The starting design is an antibody Fv set against a KOW domain-containing protein from Alicyclobacillaceae. Every structure here, and every gain, loss or tie, is a computational estimate rather than a measurement.

Target sequence: MRIRSTPQPLHIGDSVTVYTTGSGPGNQGLTGIILRKSDKSLSIGLFPIGTPPIQSGQIIHGPIVAIATIFISHITTVIQRIS

Starting design: VH: EVQLVQSGAEVKKPGASVKVSCKASGYTFTDYDIYWVRQAPGQGLEWIGEIAPDSGATNFNEKFKSRATLTVDTSTSTAYLELSSLRSEDTAVYYCARGKWSEYWGQGTLVTVSS VL: DIQMTQSPSSLSASVGDRVTITCKASQNVYLLLAWFQQKPGKAPKGLIYSADDLHSGVPSRFSGSGSGTDFTLTISSLQPEDFATYYCQQVLYPPYTFGQGTKVEIK

Here is the predicted structure of the unmutated complex.
């Protein structure tokens, strides 16, 4: 029995779907691979439009068609594939 | 302490199959993918494929896709690589490694394919 | 497939030397580059992840640098235990290919 879980932080190379506040594309989910992270931002290599959100257990790869840099303060939800 | 302990050396004839096991301990088995990598004698490293233990989902180097099978048994925290239709060029040490960054590796399993 | 080319294929060095190994990717791999050390008869050992981050317990004389297509592993002051073969690997897009290796030998 775990007394508390260890956080699984976001790592470069993780596949994610990121949802953000506001009216931009992030409110419908940005799916891709983490290329870079800092204390304040997350850079995602986006997979093609129409790539479904990450579901648990999936292995998803794809060409990177764009890079989105997202301020962490604007993120509402991150779905990540544990790798 | 994270450990990956592999099954022992195998000697096989061309056309046979081999199944290598990789028993994981010291972490939550379903939290990390298992990578499989091989190294022919005196040669470099070659990525074979990966398996996600939580779902059984796999991804393969195209070179091996028709002959390789990756499975897991979550009840024993064990991953398996099966390689069929063996050829002499499949003689190599086969490794399992934990996760994309492969910090931890099994000790290796020598598979020798000879007529 | 992304080709990974290491230079040099081998080198001889003395204890205390600064050693530099390069790895070149055939296309942009961003920071998704790992470095490994392998001693004869042993499994590889992870040294560096995300191009420049050291795994826990790796001595600080090891450092990584680069992004995109050009990467470098540096050993600032070579120690007797550092004589090994070093490999880079890209982990952006499968197959996750390795460089051909660089053998570091004692002079």
């Amino acid at each position: 029995m775990r007394i508390r879980s260890t956080p699984q932080p976001l790592h470069i190379g993780d596949s994610v779907t990121v949802y953000t506040t506001g009216s931009g594309p992030g409110n419908q989910g940005l799916t891709g691979i983490i290329l870079r992270k800092s204390d304040k931002s997350l850079s995602i290599g986006l997979f093609p439009i129409g790539t479904p959100p990450i579901q648990s257990g999936q292995i998803i790869h794809g060409p990177i068609v764009a890079i989105a840099t997202i301020f962490i303060s604007h993120i509402t939800t991150v779905i990540q594939r544990i790798s | 302490e994270v450990q990956l302990v592999q099954s022992g050396a195998e000697v096989k004839k061309p056309g046979a199959s081999v199944k290598v096991s990789c028993k994981a301990s010291g972490y939550t088995f379903t939290d990390y993918d298992i990578y499989w990598v091989r190294q022919a004698p005196g040669q470099g490293l070659e990525w074979i494929g990966e398996i996600a233990p939580d779902s059984g989902a796999t991804n393969f180097n195209e070179k091996f896709k028709s002959r390789a099978t990756l499975t897991v048994d979550t009840s024993t925290s064990t991953a398996y690589l099966e390689l069929s239709s063996l050829r002499s060029e499949d003689t190599a040490v086969y490794y399992c490694a934990r996760g994309k960054w492969s910090e931890y590796w099994g000790q290796g399993t020598l598979v020798t394919v000879s007529s | 497939d992304i080709q990974m080319t290491q230079s040099p294929s081998s080198l001889s060095a003395s204890v205390g030397d600064r050693v530099t190994i390069t790895c070149k990717a055939s296309q942009n791999v961003y920071l998704l580059l790992a470095w490994f050390q392998q001693k004869p008869g042993k499994a590889p050992k992870g040294l560096i992840y995300s191009a420049d981050d050291l795994h826990s317990g790796v001595p600080s004389r090891f450092s990584g640098s680069g992004s995109g297509t050009d990467f470098t592993l540096t050993i600032s002051s070579l120690q007797p235990e550092d004589f090994a073969t070093y490999y880079c690997q890209q982990v952006l897009y499968p197959p996750y290919t390795f460089g051909q290796g660089t053998k570091v030998e004692i002079k």

HC and LC mark the antibody's heavy and light chains, each numbered sequentially rather than by an antibody numbering scheme.

LC Tyr30, Leu31, Leu32 and Leu92 cover a hydrophobic patch formed by target Ile12, Ile33, Leu35, Ile64 and Ile67. From CDR-H3, HC Trp101 packs on target Ile12 and hydrogen-bonds to its backbone. CDR-H2 lies along the target loop carrying Gly57, Ile59 and His61, and the histidine makes hydrogen bonds with HC Glu50, HC Asn59 and LC Tyr96. Near the end of the target chain, Arg81 forms a salt bridge with HC Asp33.

Q: How is LC Leu32→Phe expected to bind relative to the starting design?

A: Likely much worse. In CDR-L1, the leucine nestles among target Ile12, Gly13, Ile33 and Leu35. With phenylalanine, no reliable binding arrangement emerges, perhaps because the larger, rigid ring does not fit there.

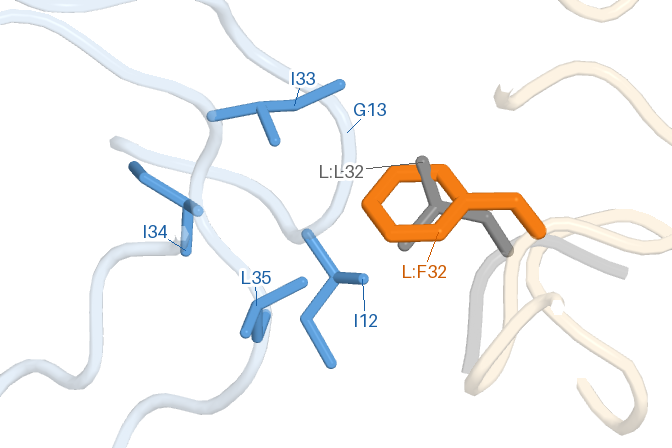
LC Leu32→Phe beside target Ile12, Gly13, Ile33 and Leu35, with the old side chain gray, the new one orange and target residues blue. The close-ups each come from a single predicted structure, whose polar contacts are dashed; some don't hold up in repeat predictions, and the text doesn't count them.

Q: Do HC Asp33→Asn and HC Thr58→Ala strengthen, weaken or preserve binding?

A: They strengthen it, by this estimate, and both carry forward. In CDR-H1, the salt bridge to target Arg81 becomes a neutral hydrogen bond. HC position 58, in CDR-H2, only grazes target Ile59 either way. HC Asn59 gains packing on that isoleucine, while HC Glu50 loses its bond to target His61. Neither edit can be credited alone.

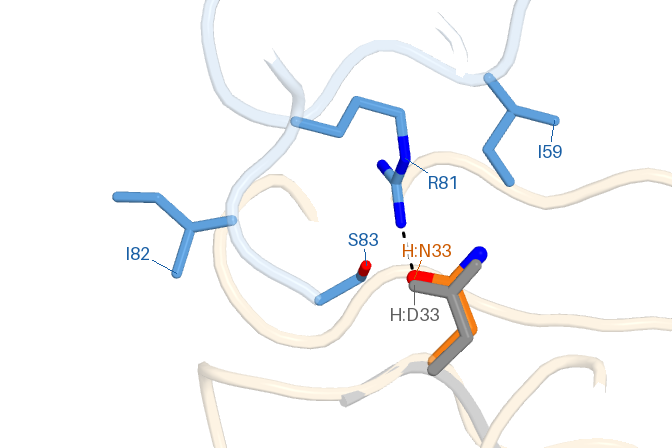
HC Asp33→Asn with target Ile59, Arg81, Ile82 and Ser83.

Q: LC Leu31→Phe with LC Leu32→Glu: gain, loss or wash?

A: A large predicted loss. In the best design so far, LC Leu31 rests on target Arg36 and LC Leu32 on the hydrophobic patch. The edited antibody finds no dependable placement. Burying a charge against target Ile33 and Leu35 is a plausible cause, though the phenylalanine may contribute.

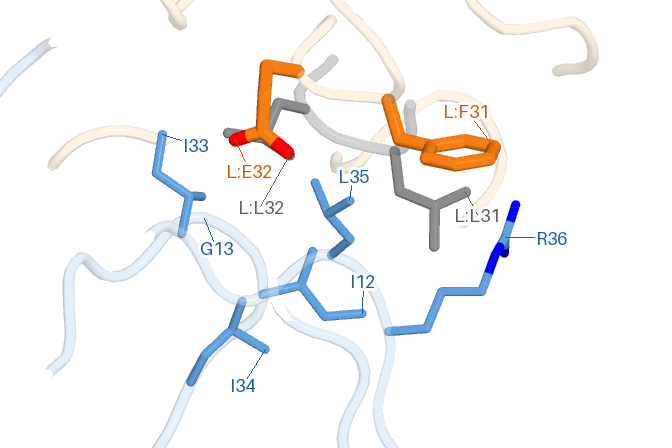
LC Leu31→Phe and Leu32→Glu near target Ile12, Ile33, Leu35 and Arg36.

Q: What is expected of LC Leu31→Tyr, Leu92→Ile and Tyr93→Phe together?

A: Likely comparable to the best design so far, which stays. LC Tyr31 still lies on target Arg36. In CDR-L3, Ile92 keeps target Ile33 and adds Ile64. LC Phe93 packs on target Ile64, giving up the tyrosine's hydrogen bond to that backbone and its packing on Gly62 and Pro63. HC Tyr35 gains a bond to the backbone of target Ser83, so gains and losses may cancel.

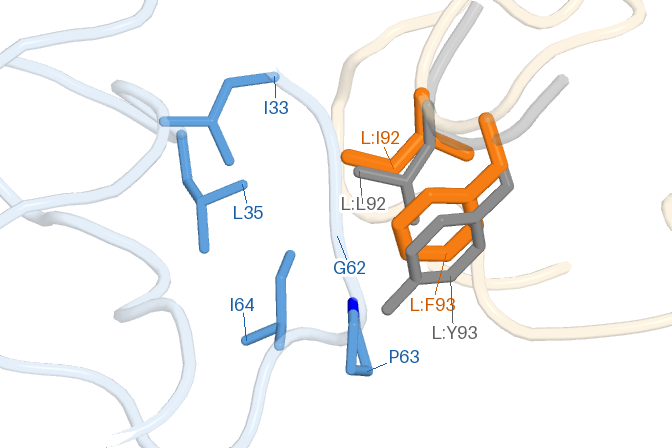
LC Leu92→Ile and Tyr93→Phe with target Ile33, Gly62, Pro63 and Ile64.

Q: What is the best estimate for binding after HC Asp54→Tyr?

A: Predicted binding weakens sharply. This CDR-H2 aspartate hydrogen-bonds to the backbone of target Gly57, whereas tyrosine bonds to Ser56. Across the interface, LC Leu32 loses target Leu35, suggesting that the bulkier residue shifts how this design sits.

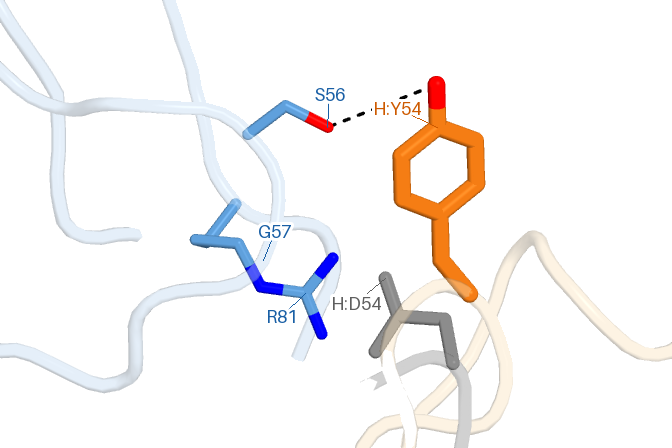
HC Asp54→Tyr beside target Ser56, Gly57 and Arg81.

Q: Is HC Ala52→Asp a gain, a loss or a wash?

A: A large loss, as modelled. The small CDR-H2 alanine packs on target Ile59. Aspartate turns to target Arg81 and forms a salt bridge, while LC Leu32 loses target Leu35. The new charge pair apparently cannot repay the lost hydrophobic packing.

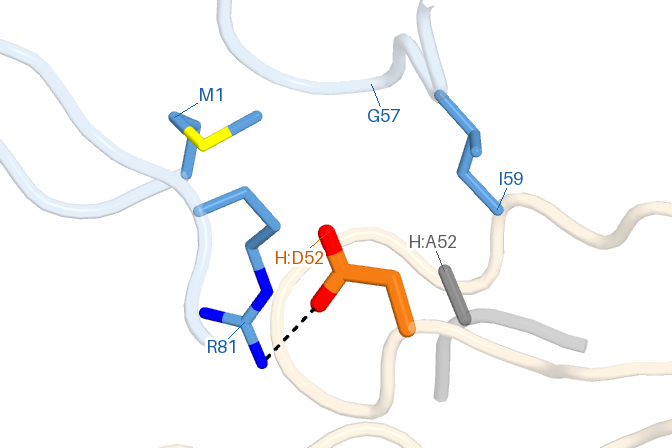
HC Ala52→Asp with target Gly57, Ile59 and Arg81.

Q: How should HC Asp54→Glu, HC Ser55→Phe and LC Ser50→Asn compare with the best design so far?

A: Binding is likely impaired, and the edits are dropped. HC positions 54 and 55 both lose hydrogen bonds to the backbone of target Gly57: the glutamate bonds to Ser56 instead, and the phenylalanine packs on Ser56 and Gly57. In CDR-L2, Asn50 only brushes target Ile12, where serine packed. HC Asp31 gains a salt bridge to target Arg2, but LC Leu31 and Leu32 lose target Arg36 and Leu35, respectively.

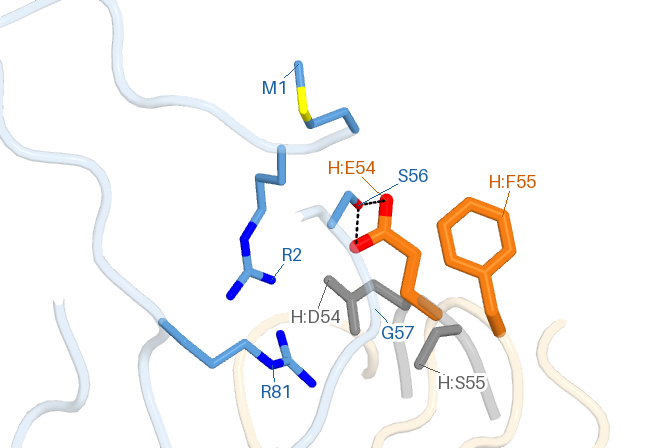
HC Asp54→Glu and Ser55→Phe near target Arg2, Ser56, Gly57 and Arg81.

Q: Does HC Asn59→Gln strengthen, weaken or preserve binding?

A: It preserves it, by this estimate, and is not adopted. The longer CDR-H2 amide keeps the packing on target Ile59 and the hydrogen bond to His61, and also leans on the histidine. Either amide seems to serve.

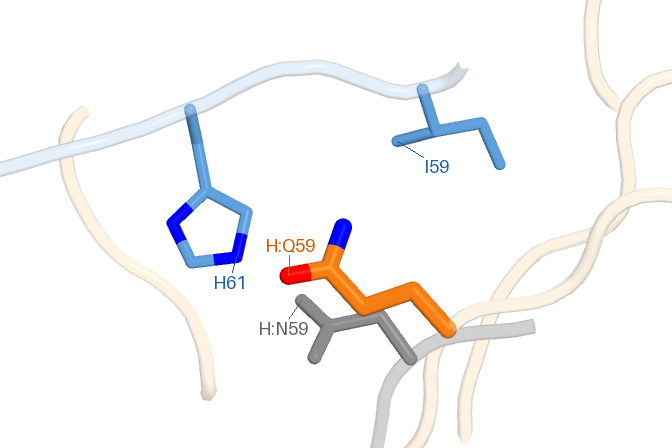
HC Asn59→Gln beside target Ile59 and His61.

Q: Gain, loss or wash for HC Asp31→Glu with HC Trp101→Phe?

A: A predicted loss. HC position 31, in CDR-H1, stays at the fringe near target Ile82. Phenylalanine lacks tryptophan's ring NH, and both the hydrogen bond to the backbone of target Ile12 and the close packing there disappear. HC Lys100 gains a bond to the backbone of target Gly13, while LC Leu32 loses target Leu35. The tryptophan edit is the likelier cause, though it is not isolated.

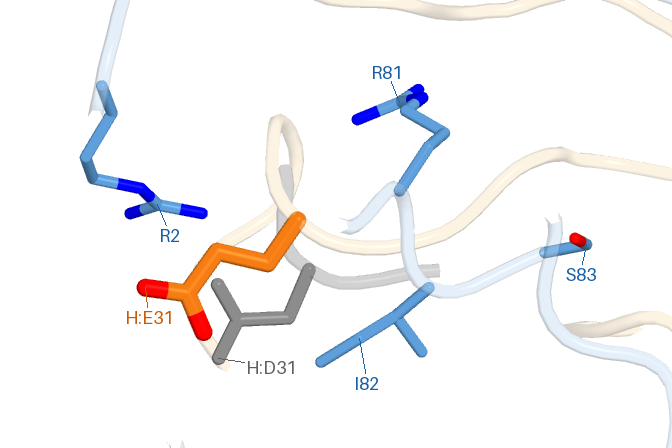
HC Asp31→Glu with target Arg2, Arg81, Ile82 and Ser83.

Q: What is the expected outcome of LC Ser50→Asp?

A: Likely worse than the best design so far. Both residues pack on target Ile12, so the contacts do not explain the drop. A carboxylate may pay a price for shedding water beside a hydrophobic side chain.

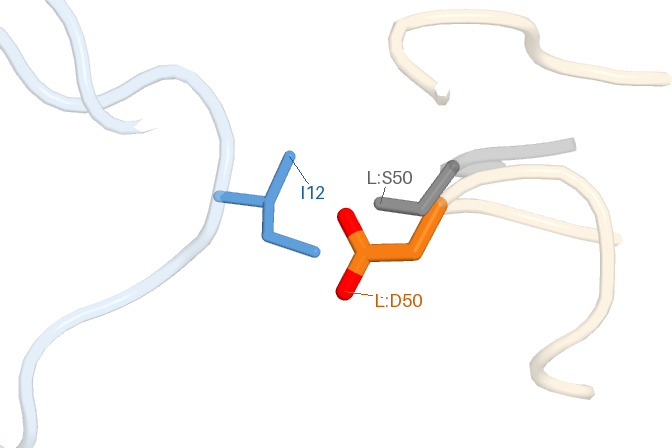
LC Ser50→Asp beside target Ile12.

Q: Is binding stronger, weaker or unchanged with HC Asp31→Thr, HC Glu50→Gln and LC Leu92→Phe?

A: Weaker, by this estimate. HC position 31 still just skims target Ile82, and HC position 50 still packs on target Ile59. LC Phe92 trades target Ile33 for Ile64. Packing also goes from HC Asn59 on target Ile59, HC Trp101 on target Ile12 and LC Leu31 on target Arg36. The larger ring may unsettle the fit, but any of the edits could contribute.

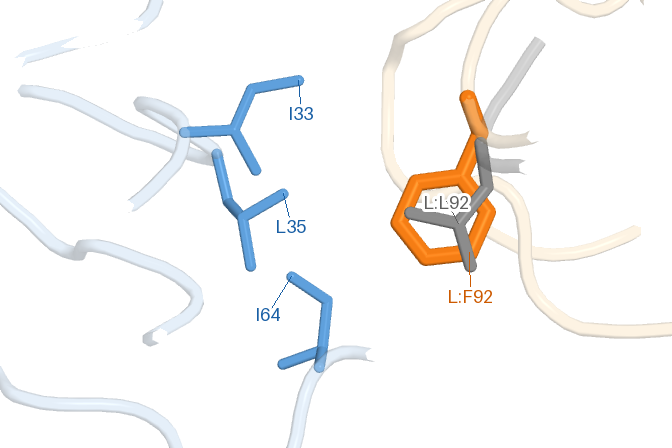
LC Leu92→Phe with target Ile33, Leu35 and Ile64.

Q: And LC Tyr96→Phe: gain, loss or wash?

A: A predicted gain, and it carries forward. This CDR-L3 tyrosine bonded to target His61 at the start but has no stable contact in the design being edited. Phenylalanine packs on the histidine, and HC Glu50 regains its hydrogen bond there. Removing the hydroxyl may let the ring settle closer while the glutamate supplies the polar partner.

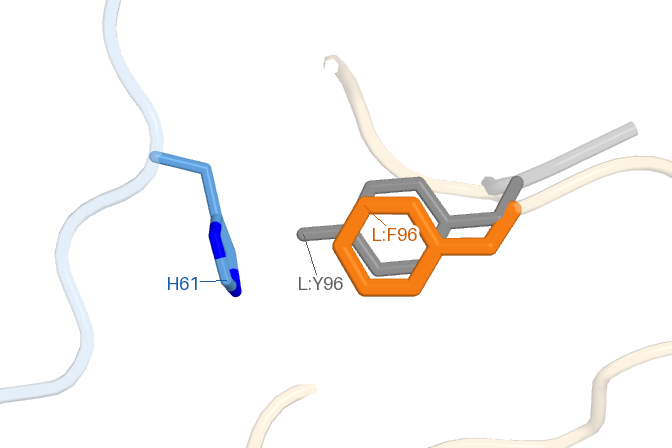
LC Tyr96→Phe beside target His61.

Q: With LC Phe96 in place, what is expected of HC Asp54→Tyr?

A: Binding is likely impaired. The aspartate now forms a salt bridge with target Arg81, which tyrosine exchanges for packing on Ser56. HC Lys100 also loses its backbone hydrogen bond with target Ser83. With neutral Asn at HC position 33, removing this charge may leave the arginine poorly matched.

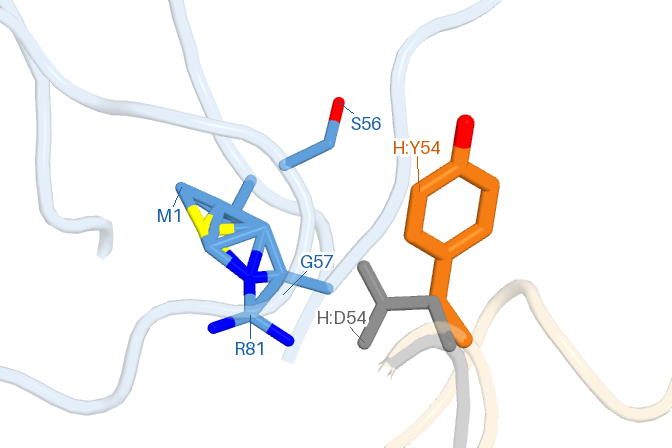
HC Asp54→Tyr near target Ser56, Gly57 and Arg81.

Q: Do LC Asp53→Ser and LC Val91→Thr strengthen, weaken or preserve binding?

A: They weaken it greatly, by this estimate. Neither position, in CDR-L2 and CDR-L3 respectively, holds a lasting target contact before or after. Yet HC Trp101 loses its bond to the backbone of target Ile12, HC Lys100 loses its bond with target Ser83, and CDR-H1 rearranges around target Ile82 and Ser83. The effect looks indirect, perhaps through loop support or overall charge.

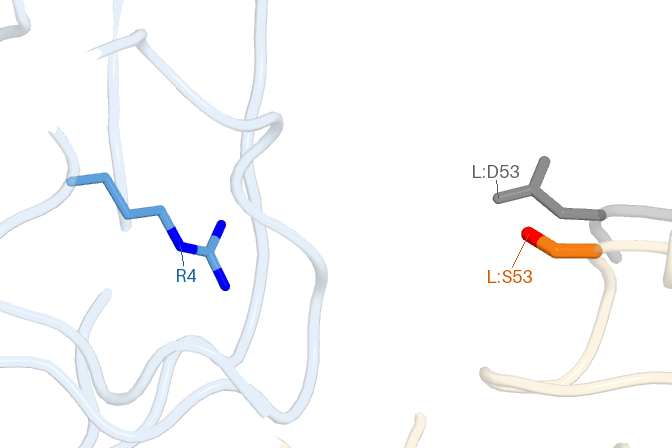
LC Asp53→Ser with target Arg4.

Q: HC Tyr32→Val, HC Asp54→Glu and LC Phe96→Asn: gain, loss or wash?

A: A loss, as modelled. In CDR-H1, valine hardly reaches target Ile82, on which tyrosine packed. HC Glu54 leaves target Arg81 for Ser56 and Gly57. LC Asn96 loses the ring's packing on target His61, as does LC Tyr93, and HC Asn59 comes off target Ile59. New packing by LC Leu92 on target Ile33 and Ile64 apparently does not compensate.

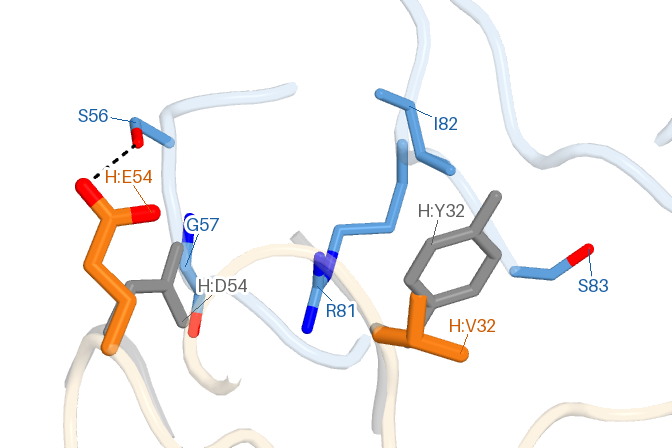
HC Tyr32→Val and Asp54→Glu with target Ser56, Gly57, Arg81 and Ile82.

Q: How are HC Tyr32→His, Asn33→Asp and Asp54→Tyr expected to fare together?

A: Likely improved over the best design so far, and all three carry forward. HC His32 gives up target Ile82 and only grazes Ser83. HC Asp33 restores the original salt bridge to target Arg81. HC Tyr54 packs on target Ser56, Ile82 and Ser83, and its backbone bonds to Ser83. HC Thr30, Ala52 and Ser55 also engage that serine, while HC Lys100 releases it and HC Asn59 leaves target Ile59.

Alone, HC Asp54→Tyr lowered predicted binding both times, so context matters. HC Asp33 may take over the charge pairing while the smaller His32 makes room, but their separate roles are untested.

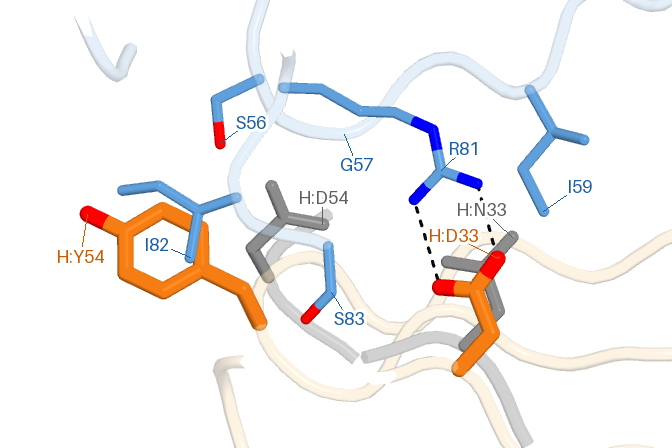
HC Asn33→Asp and Asp54→Tyr with target Ser56, Arg81, Ile82 and Ser83.

Q: What is the best estimate for HC Ser55→Tyr with LC Tyr93→Leu?

A: Predicted binding is preserved, and the best design so far stands. HC Tyr55 swaps a backbone bond with target Ser83 for packing on Ser56 and Gly57. LC Leu93 loses the tyrosine's packing on target His61 and Pro63 and its bond to the Ile64 backbone. HC Thr30 and Tyr54 also shed contacts. The offset may come from HC Asp33 bonding to target Ser83, HC Glu50 packing on target His61 and LC Leu92 reaching target Ile64.

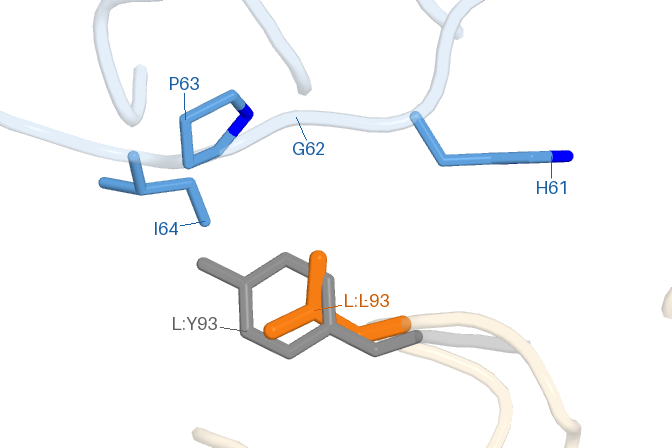
LC Tyr93→Leu with target His61, Gly62, Pro63 and Ile64.

Q: Is LC Leu32→Ile a gain, a loss or a wash?

A: A predicted wash, so leucine stays. Isoleucine keeps target Ile12 but loses Gly13 and Leu35. HC Ser55 and Trp101 lose hydrogen bonds, and HC Tyr54 comes off target Ser56. The contacts do not explain the tie, but an aliphatic side chain of this size seems tolerated where an aromatic ring was not.

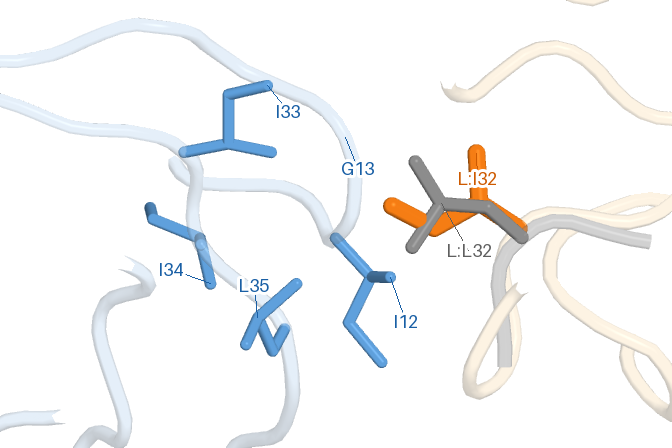
LC Leu32→Ile beside target Ile12, Gly13, Ile33 and Leu35.

The best design overall differs from the start by HC Tyr32→His, HC Asp54→Tyr, HC Thr58→Ala and LC Tyr96→Phe. It is predicted to bind far better, with a confidently modelled interface.

Final design: VH: EVQLVQSGAEVKKPGASVKVSCKASGYTFTDHDIYWVRQAPGQGLEWIGEIAPYSGAANFNEKFKSRATLTVDTSTSTAYLELSSLRSEDTAVYYCARGKWSEYWGQGTLVTVSS VL: DIQMTQSPSSLSASVGDRVTITCKASQNVYLLLAWFQQKPGKAPKGLIYSADDLHSGVPSRFSGSGSGTDFTLTISSLQPEDFATYYCQQVLYPPFTFGQGTKVEIK

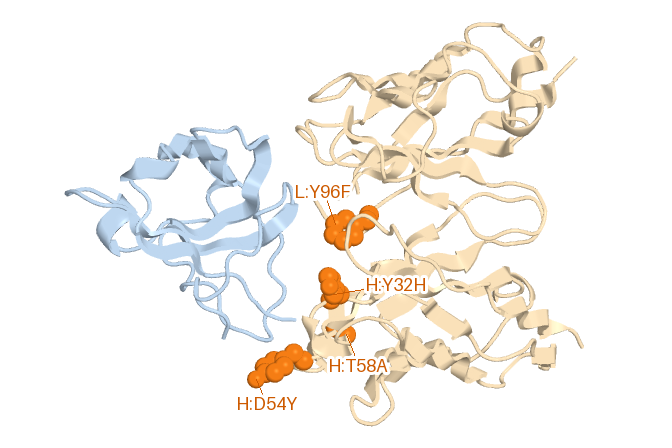
The whole final complex, with the target pale blue, the binder pale orange and side chains that differ from the start as orange spheres.

On the hydrophobic patch around target Ile12, Gly13 and Leu35, the predictions favor leucine or isoleucine at LC position 32, flanked by LC Tyr30 and Leu31. Target Ile12 also suits a small neutral LC Ser50 and HC Trp101, which both packs and bonds to its backbone.

Along the loop carrying target Ile59 and His61, they favor a small nonpolar HC Ala52, a hydrogen-bonding HC Glu50 and an aromatic ring without a hydroxyl at LC position 96. At target Arg81 to Ser83, they favor HC Asp33 for the salt bridge and HC Tyr54 for packing, taken together with HC His32.

They disfavor phenylalanine at LC position 32, added negative charge at HC position 52 or LC position 50, and HC Tyr54 introduced alone. Glutamate at LC position 32 and phenylalanine at HC position 101 are also suspect, though each was tried only alongside another edit. Residues without target contacts need care too: changing LC Asp53 and Val91 together brings a large predicted loss.